# Substitutions in a minibinder against a head decoration protein

The target was a head decoration protein from Gammaproteobacteria.

Target sequence: MTQFKRYGSHVLAEVDGLSRDDATLTGGVFVDGEVVGQLDNGHHTKLNLAADAADAQEAVAVVLGDVDASALDRPGVVHARLTSVREKALVWPNGITPEQKAAALRQLADRNIIARY

Starting binder: SEEEKYDRKIREIRKYLEPLANFVAKLPAKSEEQREGYIAAGQKLVDIADILYALSPKERDELLRRYFKKKGISEEHAEIILKEVRKIFALFQ

Folding the sequences together gives this model.
């Protein structure tokens, strides 16, 4: 029954003290390396891929660690800038298309979150 | 491929940054804490080469000044390091 999980395997490089934000996660279960959106109130939540999305439709950060915020909002940590990540280690919403993924990667790159192949 | 070309470029930038990292680690420090900061700063330059490459020269200078201040790098030494960083990245613009 002894299990352990290392977090941050998706992170290739970051700048200590500058790359991470403390965050409030809401509206689901988040896993290490998951690409997330942000609500108008500043909380981070599931990246919303719906065609008529009004909120959280832009990829803004990558979650560090596992956080179950399905019942209650929870504190967490995100990489919000100045981070290089392994693209293959990123976790995406179910049903994301290649076009949506490319758009999300561009949105992350605009924040200087660089996905490496 | 384009990914392979990009990776080769980052590796090449790191090769130029490695001697600079060694130079930074050997700059005279006034305490063991400051020496640890200099060593960490030198290694960080190599580690974040891809992040630095993605930034404009202005953004790179601002990032590194902020970072060096956090690591206890003197302003005098920070300017010396920044001058060398600018020379290196000018080769890959």
């Amino acid at each position: 029954m002894t299990q352990f999980k290392r977090y941050g395997s998706h992170v290739l490089a970051e700048v200590d003290g500058l790359s991470r934000d403390d965050a409030t996660l809401t509206g689901g279960v988040f896993v290490d390396g998951e690409v997330v959106g942000q609500l108008d109130n500043g909380h981070h939540t599931k990246l919303n891929l719906a065609a008529d999305a009004a909120d959280a439709q832009e990829a803004v950060a990558v979650v560090l660690g596992d956080v179950d915020a399905s019942a209650l909002d929870r504190p967490g940590v995100v990489h919000a800038r100045l981070t290089s990540v392994r693209e293959k280690a990123l976790v995406w919403p179910n049903g994301i298309t290649p076009e949506q993924k490319a758009a999300a990667l561009r949105q992350l790159a605009d924040r200087n979150i660089i996905a490496r192949y | 491929s384009e990914e392979e070309k990009y990776d080769r470029k980052i590796r090449e930038i790191r090769k130029y940054l490695e001697p600079l990292a060694n130079f930074v680690a050997k700059l005279p420090a006034k305490s063991e804490e400051q020496r640890e900061g200099y060593i960490a700063a030198g290694q960080k330059l190599v580690d974040i080469a891809d992040i630095l490459y993605a930034l404009s020269p202005k953004e790179r200078d601002e990032l590194l000044r902020r970072y060096f201040k956090k690591k206890g790098i003197s302003e005098e030494h920070a300017e010396i390091i920044l001058k060398e960083v600018r020379k290196i990245f000018a080769l890959f613009q």

All structures and binding outcomes here are computed predictions, with no measurements behind them.

1. The first step made the substitution Glu36Lys in the binder's helix 2, where the glutamate had no lasting contact with the target. Versus the starting design, the variant was probably about as good a binder. Lysine found no partner either, which likely explains why reversing the charge mattered little. The start remained the best design so far.

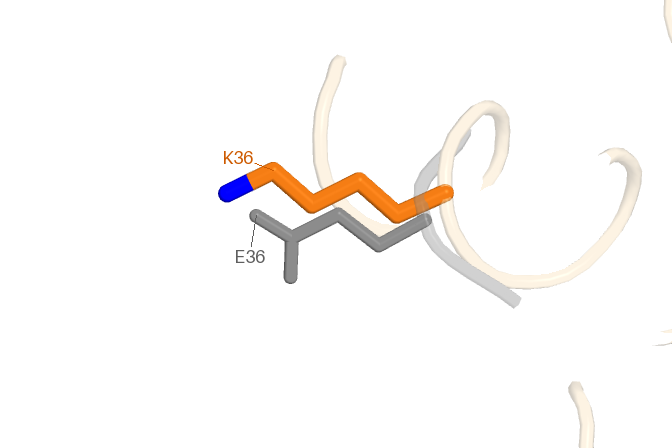
Glu36Lys, with the old side chain gray and the new one orange; target residues, blue in close-ups, are too distant to appear here. Throughout, dashed lines are the polar contacts of just the one model drawn; the description keeps to bonds found in a majority of the models.

2. Ile10Met changed a helix 1 residue that only grazed the target's Arg116. The predicted effect on affinity was detrimental, and isoleucine stayed. Methionine made no persistent target contact. So small a contact change explains little, though isoleucine may help support the binder's own fold.

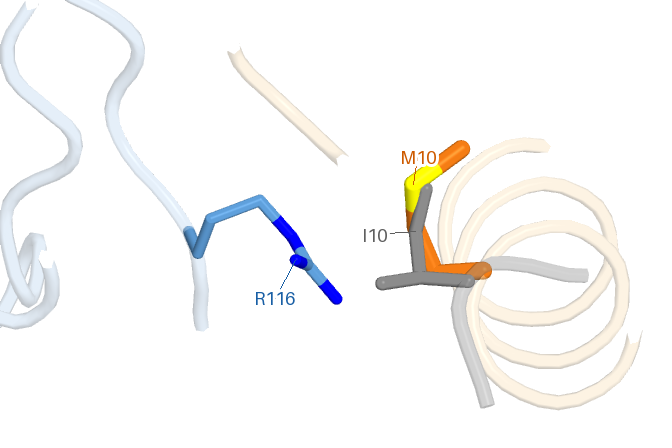
Ile10Met beside the target's Arg116.

3. Lys70Leu, in helix 3, replaced a lysine that brushed the target's Asp16 and Gly17. The prediction was a far better binder. Leucine settled against the target's Gly17 and Leu18, and the binder's Arg66 also gained contact with Leu18. A nonpolar side chain probably suited this stretch of loop better than a flexible, charged one. This variant became the best design so far and the basis for the following steps.

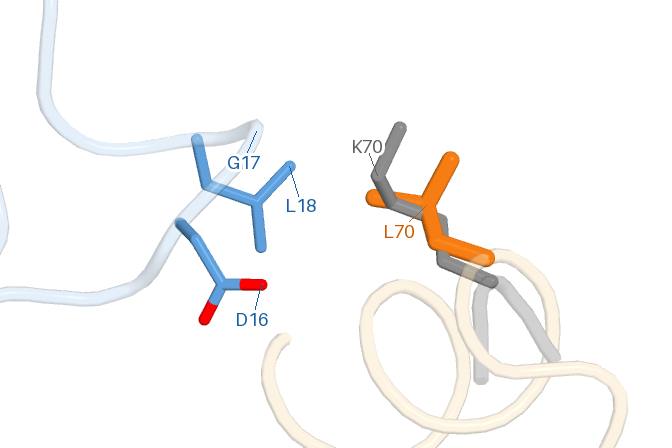
Lys70Leu with the target's Asp16, Gly17 and Leu18.

4. Asp50Leu, in helix 2, replaced an aspartate that hydrogen-bonded to the target's Ser84 and formed a salt bridge with its Arg116. Applied to this binder, it was predicted to be highly detrimental to binding, and was dropped. Leucine lay against the target's Ser84, Ile114 and Arg116, and the binder's Arg14 no longer sat near the like charge of Arg116. Neither change apparently compensated for losing the carboxylate's polar bonds.

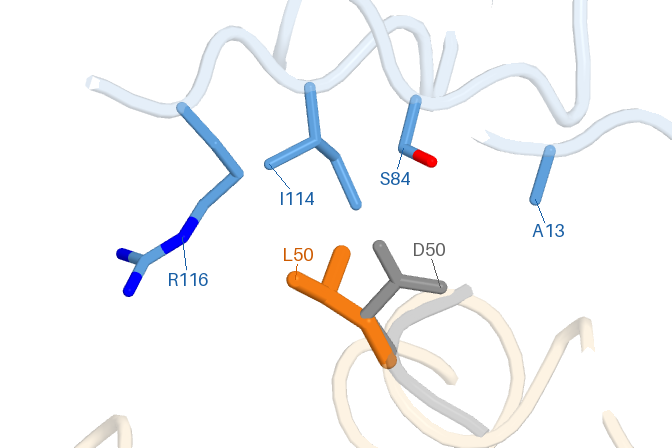
Asp50Leu with the target's Ala13, Ser84, Ile114 and Arg116.

5. Consider Asn22Lys, at a helix 1 position with no stable target contact. It left predicted binding about the same and was not kept. Lysine did not engage the target either, so the added charge presumably had nothing to act on.

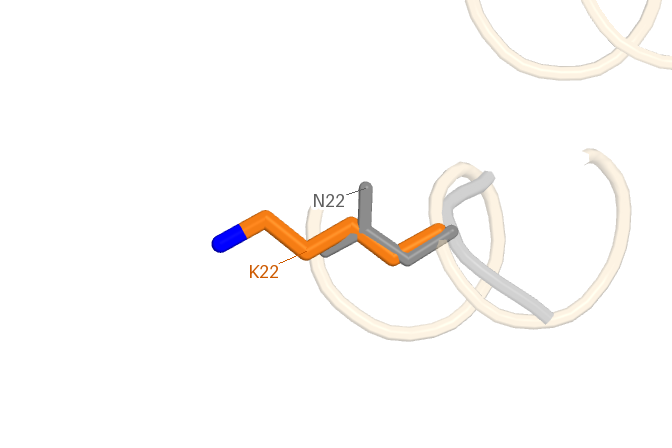
Asn22Lys, with no target residue near enough to show.

6. Lys44Thr altered a helix 2 lysine that hydrogen-bonded to the backbone of the target's Glu14 and formed a salt bridge with its Asp16. Versus the best design so far, this variant was probably a much weaker binder. Threonine kept no hold on the target, likely being too short to reach the backbone and lacking a charge to pair with Asp16.

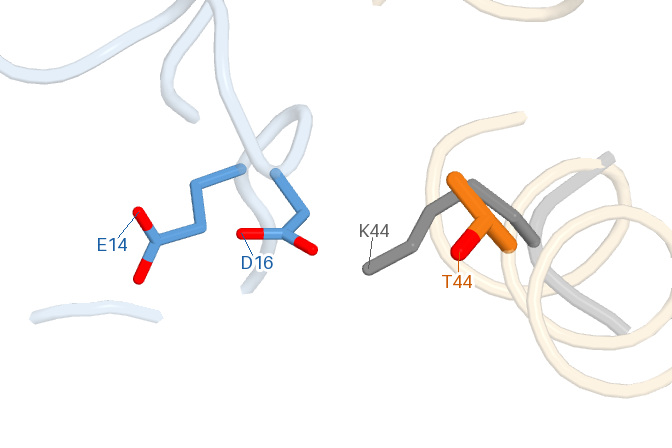
Lys44Thr with the target's Glu14 and Asp16.

7. Arg66Tyr exchanged the helix 3 arginine resting on the target's Leu18. The expected effect on affinity was unfavorable. Tyrosine still met Leu18, but the binder's Leu70 lost touch with both Gly17 and Leu18 of the target. The rigid ring may have preserved its own contact at the expense of its neighbor's, one helical turn away.

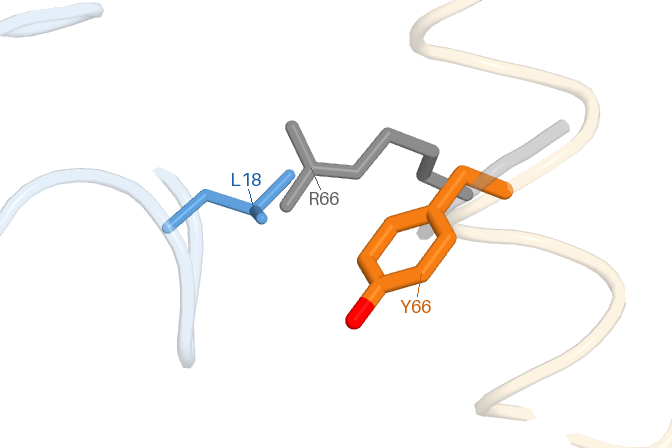
Arg66Tyr beside the target's Leu18.

8. Lys71Gly removed a helix 3 side chain that formed a salt bridge with the target's Asp16. The computed result was a far worse binder. Glycine offered the target no lasting contact, and the binder's Leu70 slipped off the target's Gly17. Losing the charge pair was the likely cost, perhaps compounded by glycine's tendency to loosen helices.

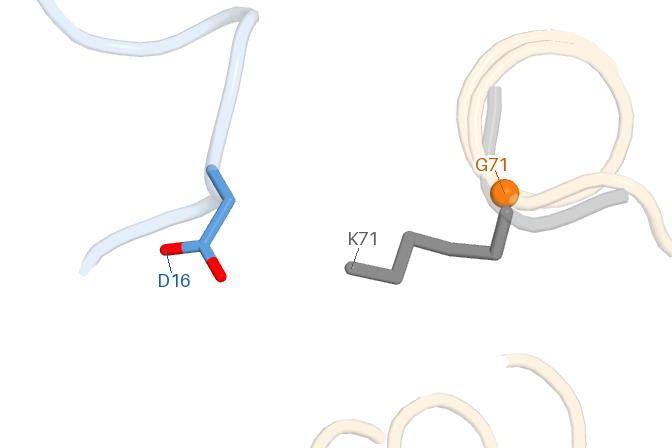
Lys71Gly beside the target's Asp16.

9. Asp7Gly, in helix 1, replaced an aspartate salt-bridged to the target's Arg116. In this binder, the substitution was predicted to be severely detrimental to binding. Glycine only skimmed the arginine, suggesting that this position needed a negatively charged side chain to hold it.

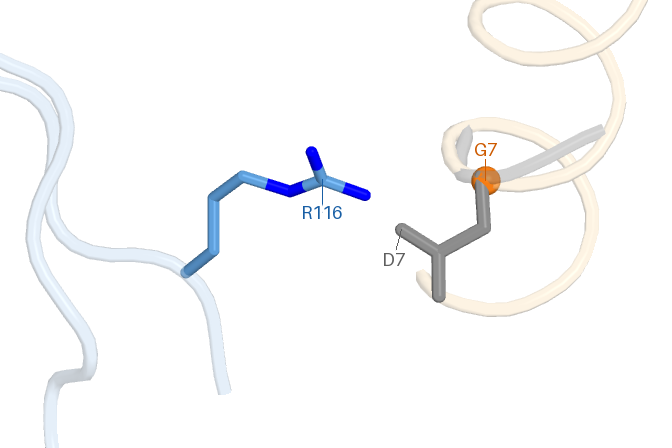
Asp7Gly beside the target's Arg116.

10. Next came Ile51Trp in helix 2, where isoleucine nestled against the target's Ala13, Leu82 and Thr83. It hurt predicted binding badly. The variant could not be placed reliably on the target, so its contacts were unknown. The bulky indole plausibly did not fit the space that isoleucine had filled.

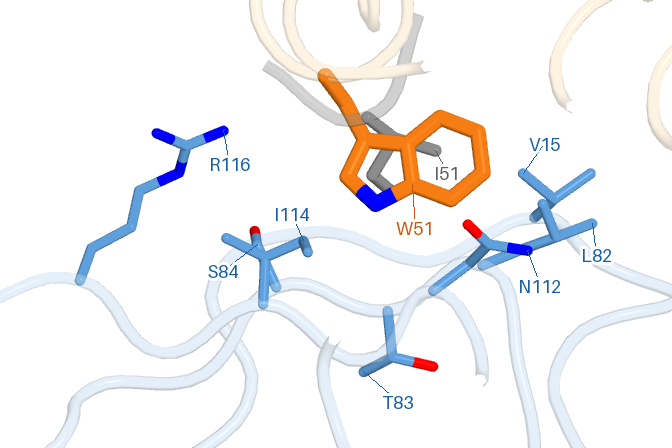
Ile51Trp with target residues including Val15, Leu82, Thr83 and Ser84.

11. Ile10Phe returned to the helix 1 isoleucine that lightly touched the target's Arg116. Against the best design so far, the variant was probably the weaker binder by a wide margin. Phenylalanine had no settled target contact; the binder's Asp50 gained packing against Arg116, while its Leu70 lost the target's Gly17. Since methionine also fared worse, isoleucine's compact, branched shape may matter within the binder, though the contacts left the cause unclear.

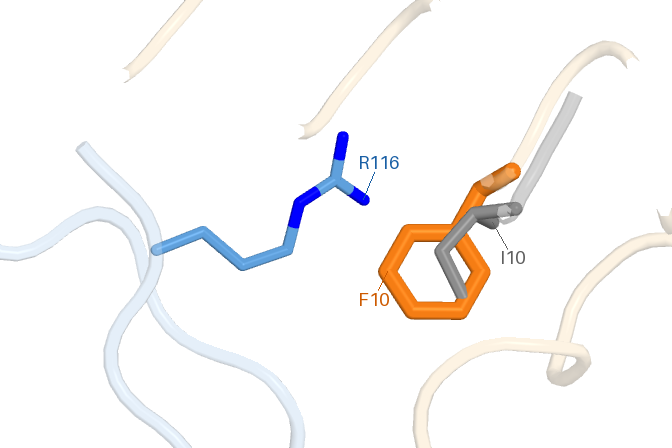
Ile10Phe beside the target's Arg116.

12. Lys71Tyr put an aromatic ring in place of the helix 3 lysine paired with the target's Asp16. The modelled effect on affinity was strongly detrimental. No trustworthy bound arrangement emerged. Tyrosine and glycine differ greatly in size but both lack a positive charge, pointing to the salt bridge as the likely requirement.

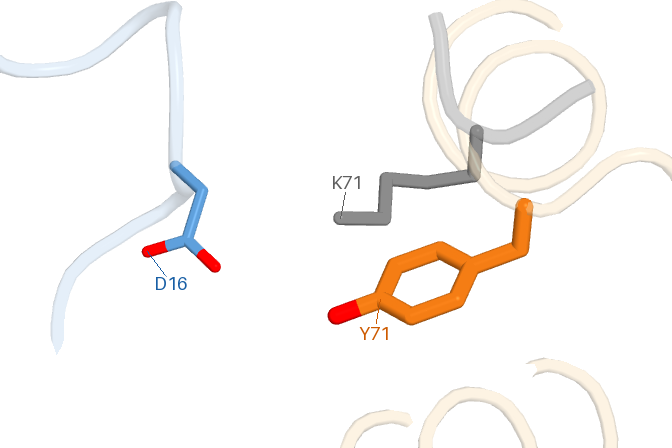
Lys71Tyr beside the target's Asp16.

13. Asp7Glu lengthened the helix 1 acid that paired with the target's Arg116. The prediction was essentially no change in binding, so aspartate stayed. Glutamate preserved the salt bridge. Taken with the glycine result, this suggested that charge mattered more here than exact length.

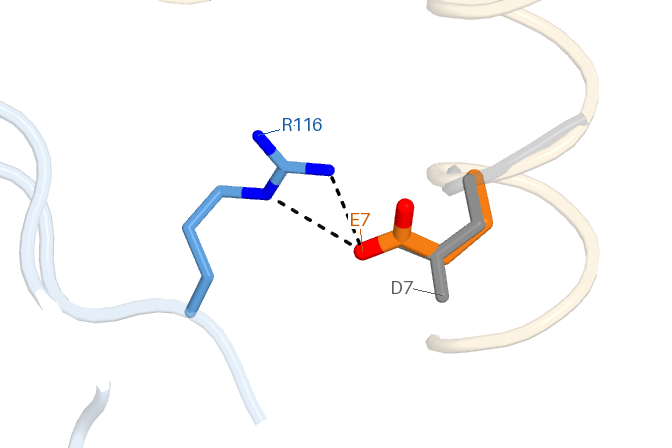
Asp7Glu beside the target's Arg116.

14. Leu63Thr, in helix 3, replaced a leucine lying against the target's Val15 and Leu82. Applied to this binder, it was predicted to be beneficial for binding. Threonine kept only Leu82, but the binder's Ile51 gained contact with the target's Glu14, and its Tyr67 with the target's Asp16. The smaller side chain may have let that part of the target settle closer. With Lys70Leu and Leu63Thr both carried forward, this became the best design so far.

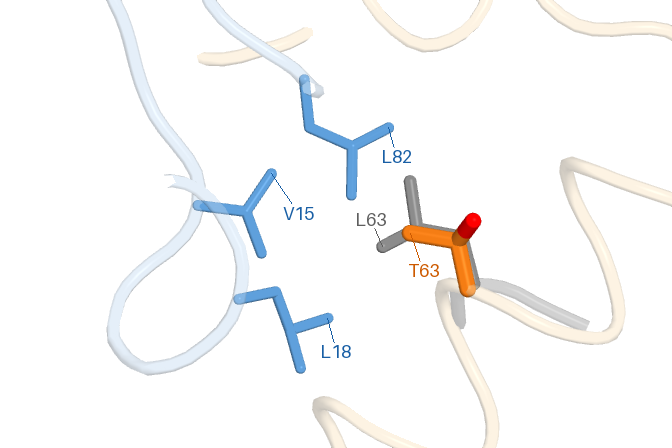
Leu63Thr with the target's Val15, Leu18 and Leu82.

15. Take Lys44Tyr, at the helix 2 lysine that held the target's Glu14 backbone and Asp16 side chain. It greatly harmed predicted binding. The modelled complex was too uncertain for contacts to be read. Like threonine, tyrosine lacks lysine's charged amine, and extra bulk was apparently no substitute.

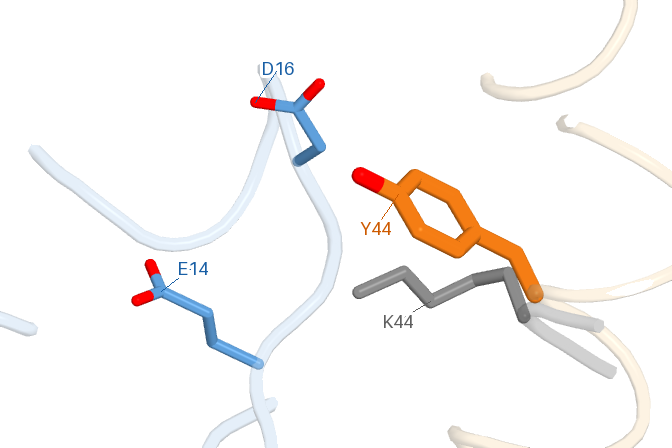
Lys44Tyr with the target's Glu14 and Asp16.

16. Tyr67Ile replaced the helix 3 ring that leaned on the target's Val15 and Asp16. Compared with the best design so far, this variant was probably far weaker. Isoleucine reached only Val15; the binder's Lys44 also lost its salt bridge to Asp16, and its Ile51 lost the target's Glu14. The broad ring may have kept this target segment positioned for other binder residues.

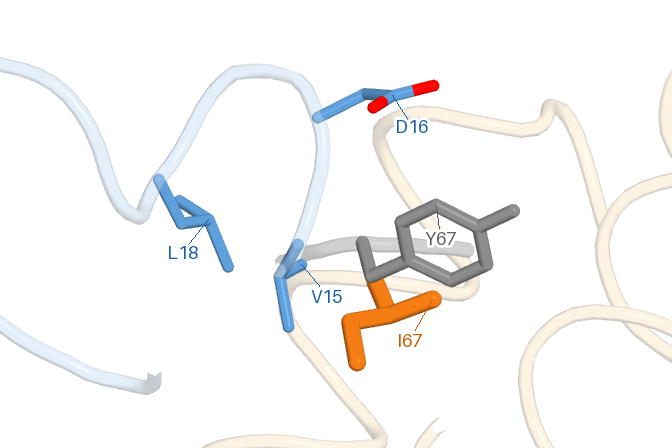
Tyr67Ile with the target's Val15, Asp16 and Leu18.

17. Lys44Glu reversed the charge of the helix 2 lysine bonded to the target's Glu14 and Asp16. The predicted effect on affinity was detrimental. Glutamate traded those bonds for a hydrogen bond to the Asp16 backbone. The binder's Ile51 gained the target's Val15, its Tyr67 lost Asp16, and its Arg14 was no longer near the target's Arg116. The new backbone bond may have softened the loss of the salt bridge, since threonine and tyrosine had brought larger setbacks.

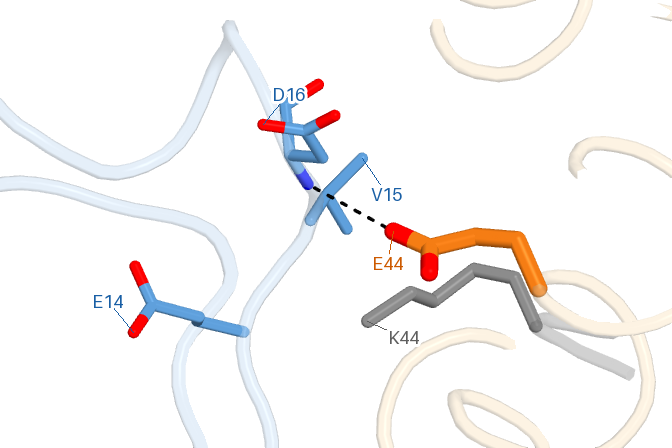
Lys44Glu with the target's Glu14, Val15 and Asp16.

18. Asp7Glu was tried again, now alongside Thr63, at the helix 1 aspartate bridged to the target's Arg116. The computed result was about the same binding, and it was not adopted. Glutamate again maintained the salt bridge, suggesting that either acid could serve.

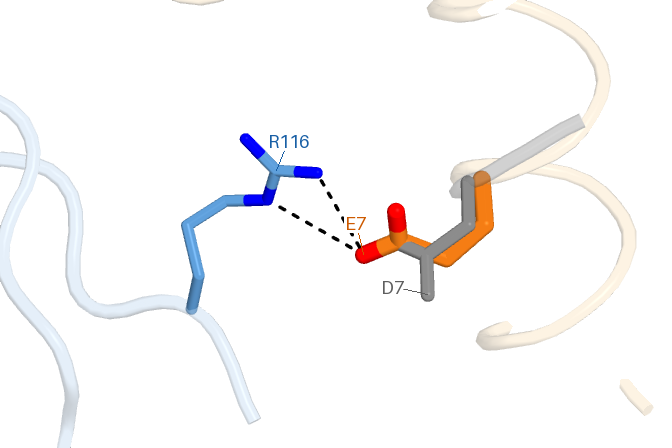
Asp7Glu with the target's Arg116.

The best design overall carried Lys70Leu and Leu63Thr and was predicted to bind far better than the start.

Final binder: SEEEKYDRKIREIRKYLEPLANFVAKLPAKSEEQREGYIAAGQKLVDIADILYALSPKERDETLRRYFKLKGISEEHAEIILKEVRKIFALFQ

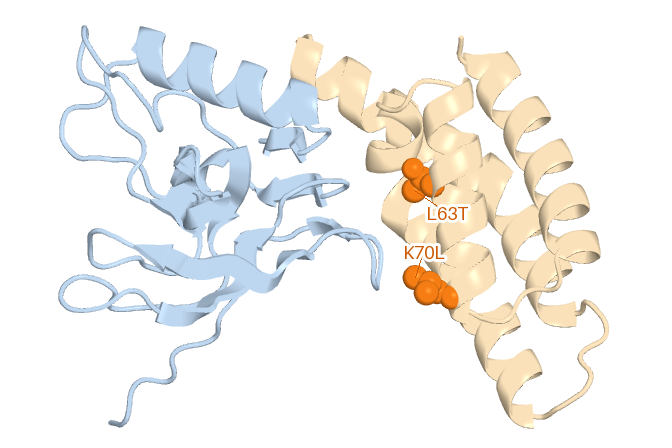
The whole final complex, with the target pale blue, the binder pale orange and the side chains that differ from the start as orange spheres.

For this target, the predictions favored complementary charges at two sites. The target's Arg116 called for acids at binder positions 7 and 50: aspartate or glutamate at 7, and aspartate at 50, which also bonded to the target's Ser84. The target's Asp16 called for lysines at binder positions 44 and 71.

Elsewhere, the predictions favored packing with side chains of the right size: the binder's Ile51 against the target's Ala13, Glu14, Leu82 and Thr83; a small threonine at 63 against Leu82; tyrosine at 67 over Val15 and Asp16; and leucine at 70 on Gly17 and Leu18, with the binder's Arg66 alongside. They argued against removing or reversing the paired charges, replacing the ring at 67 with isoleucine, putting bulky aromatics at 51 or 66, and exchanging the binder's Ile10 for methionine or phenylalanine. Lysines away from the interface, at binder positions 22 and 36, brought no expected gain.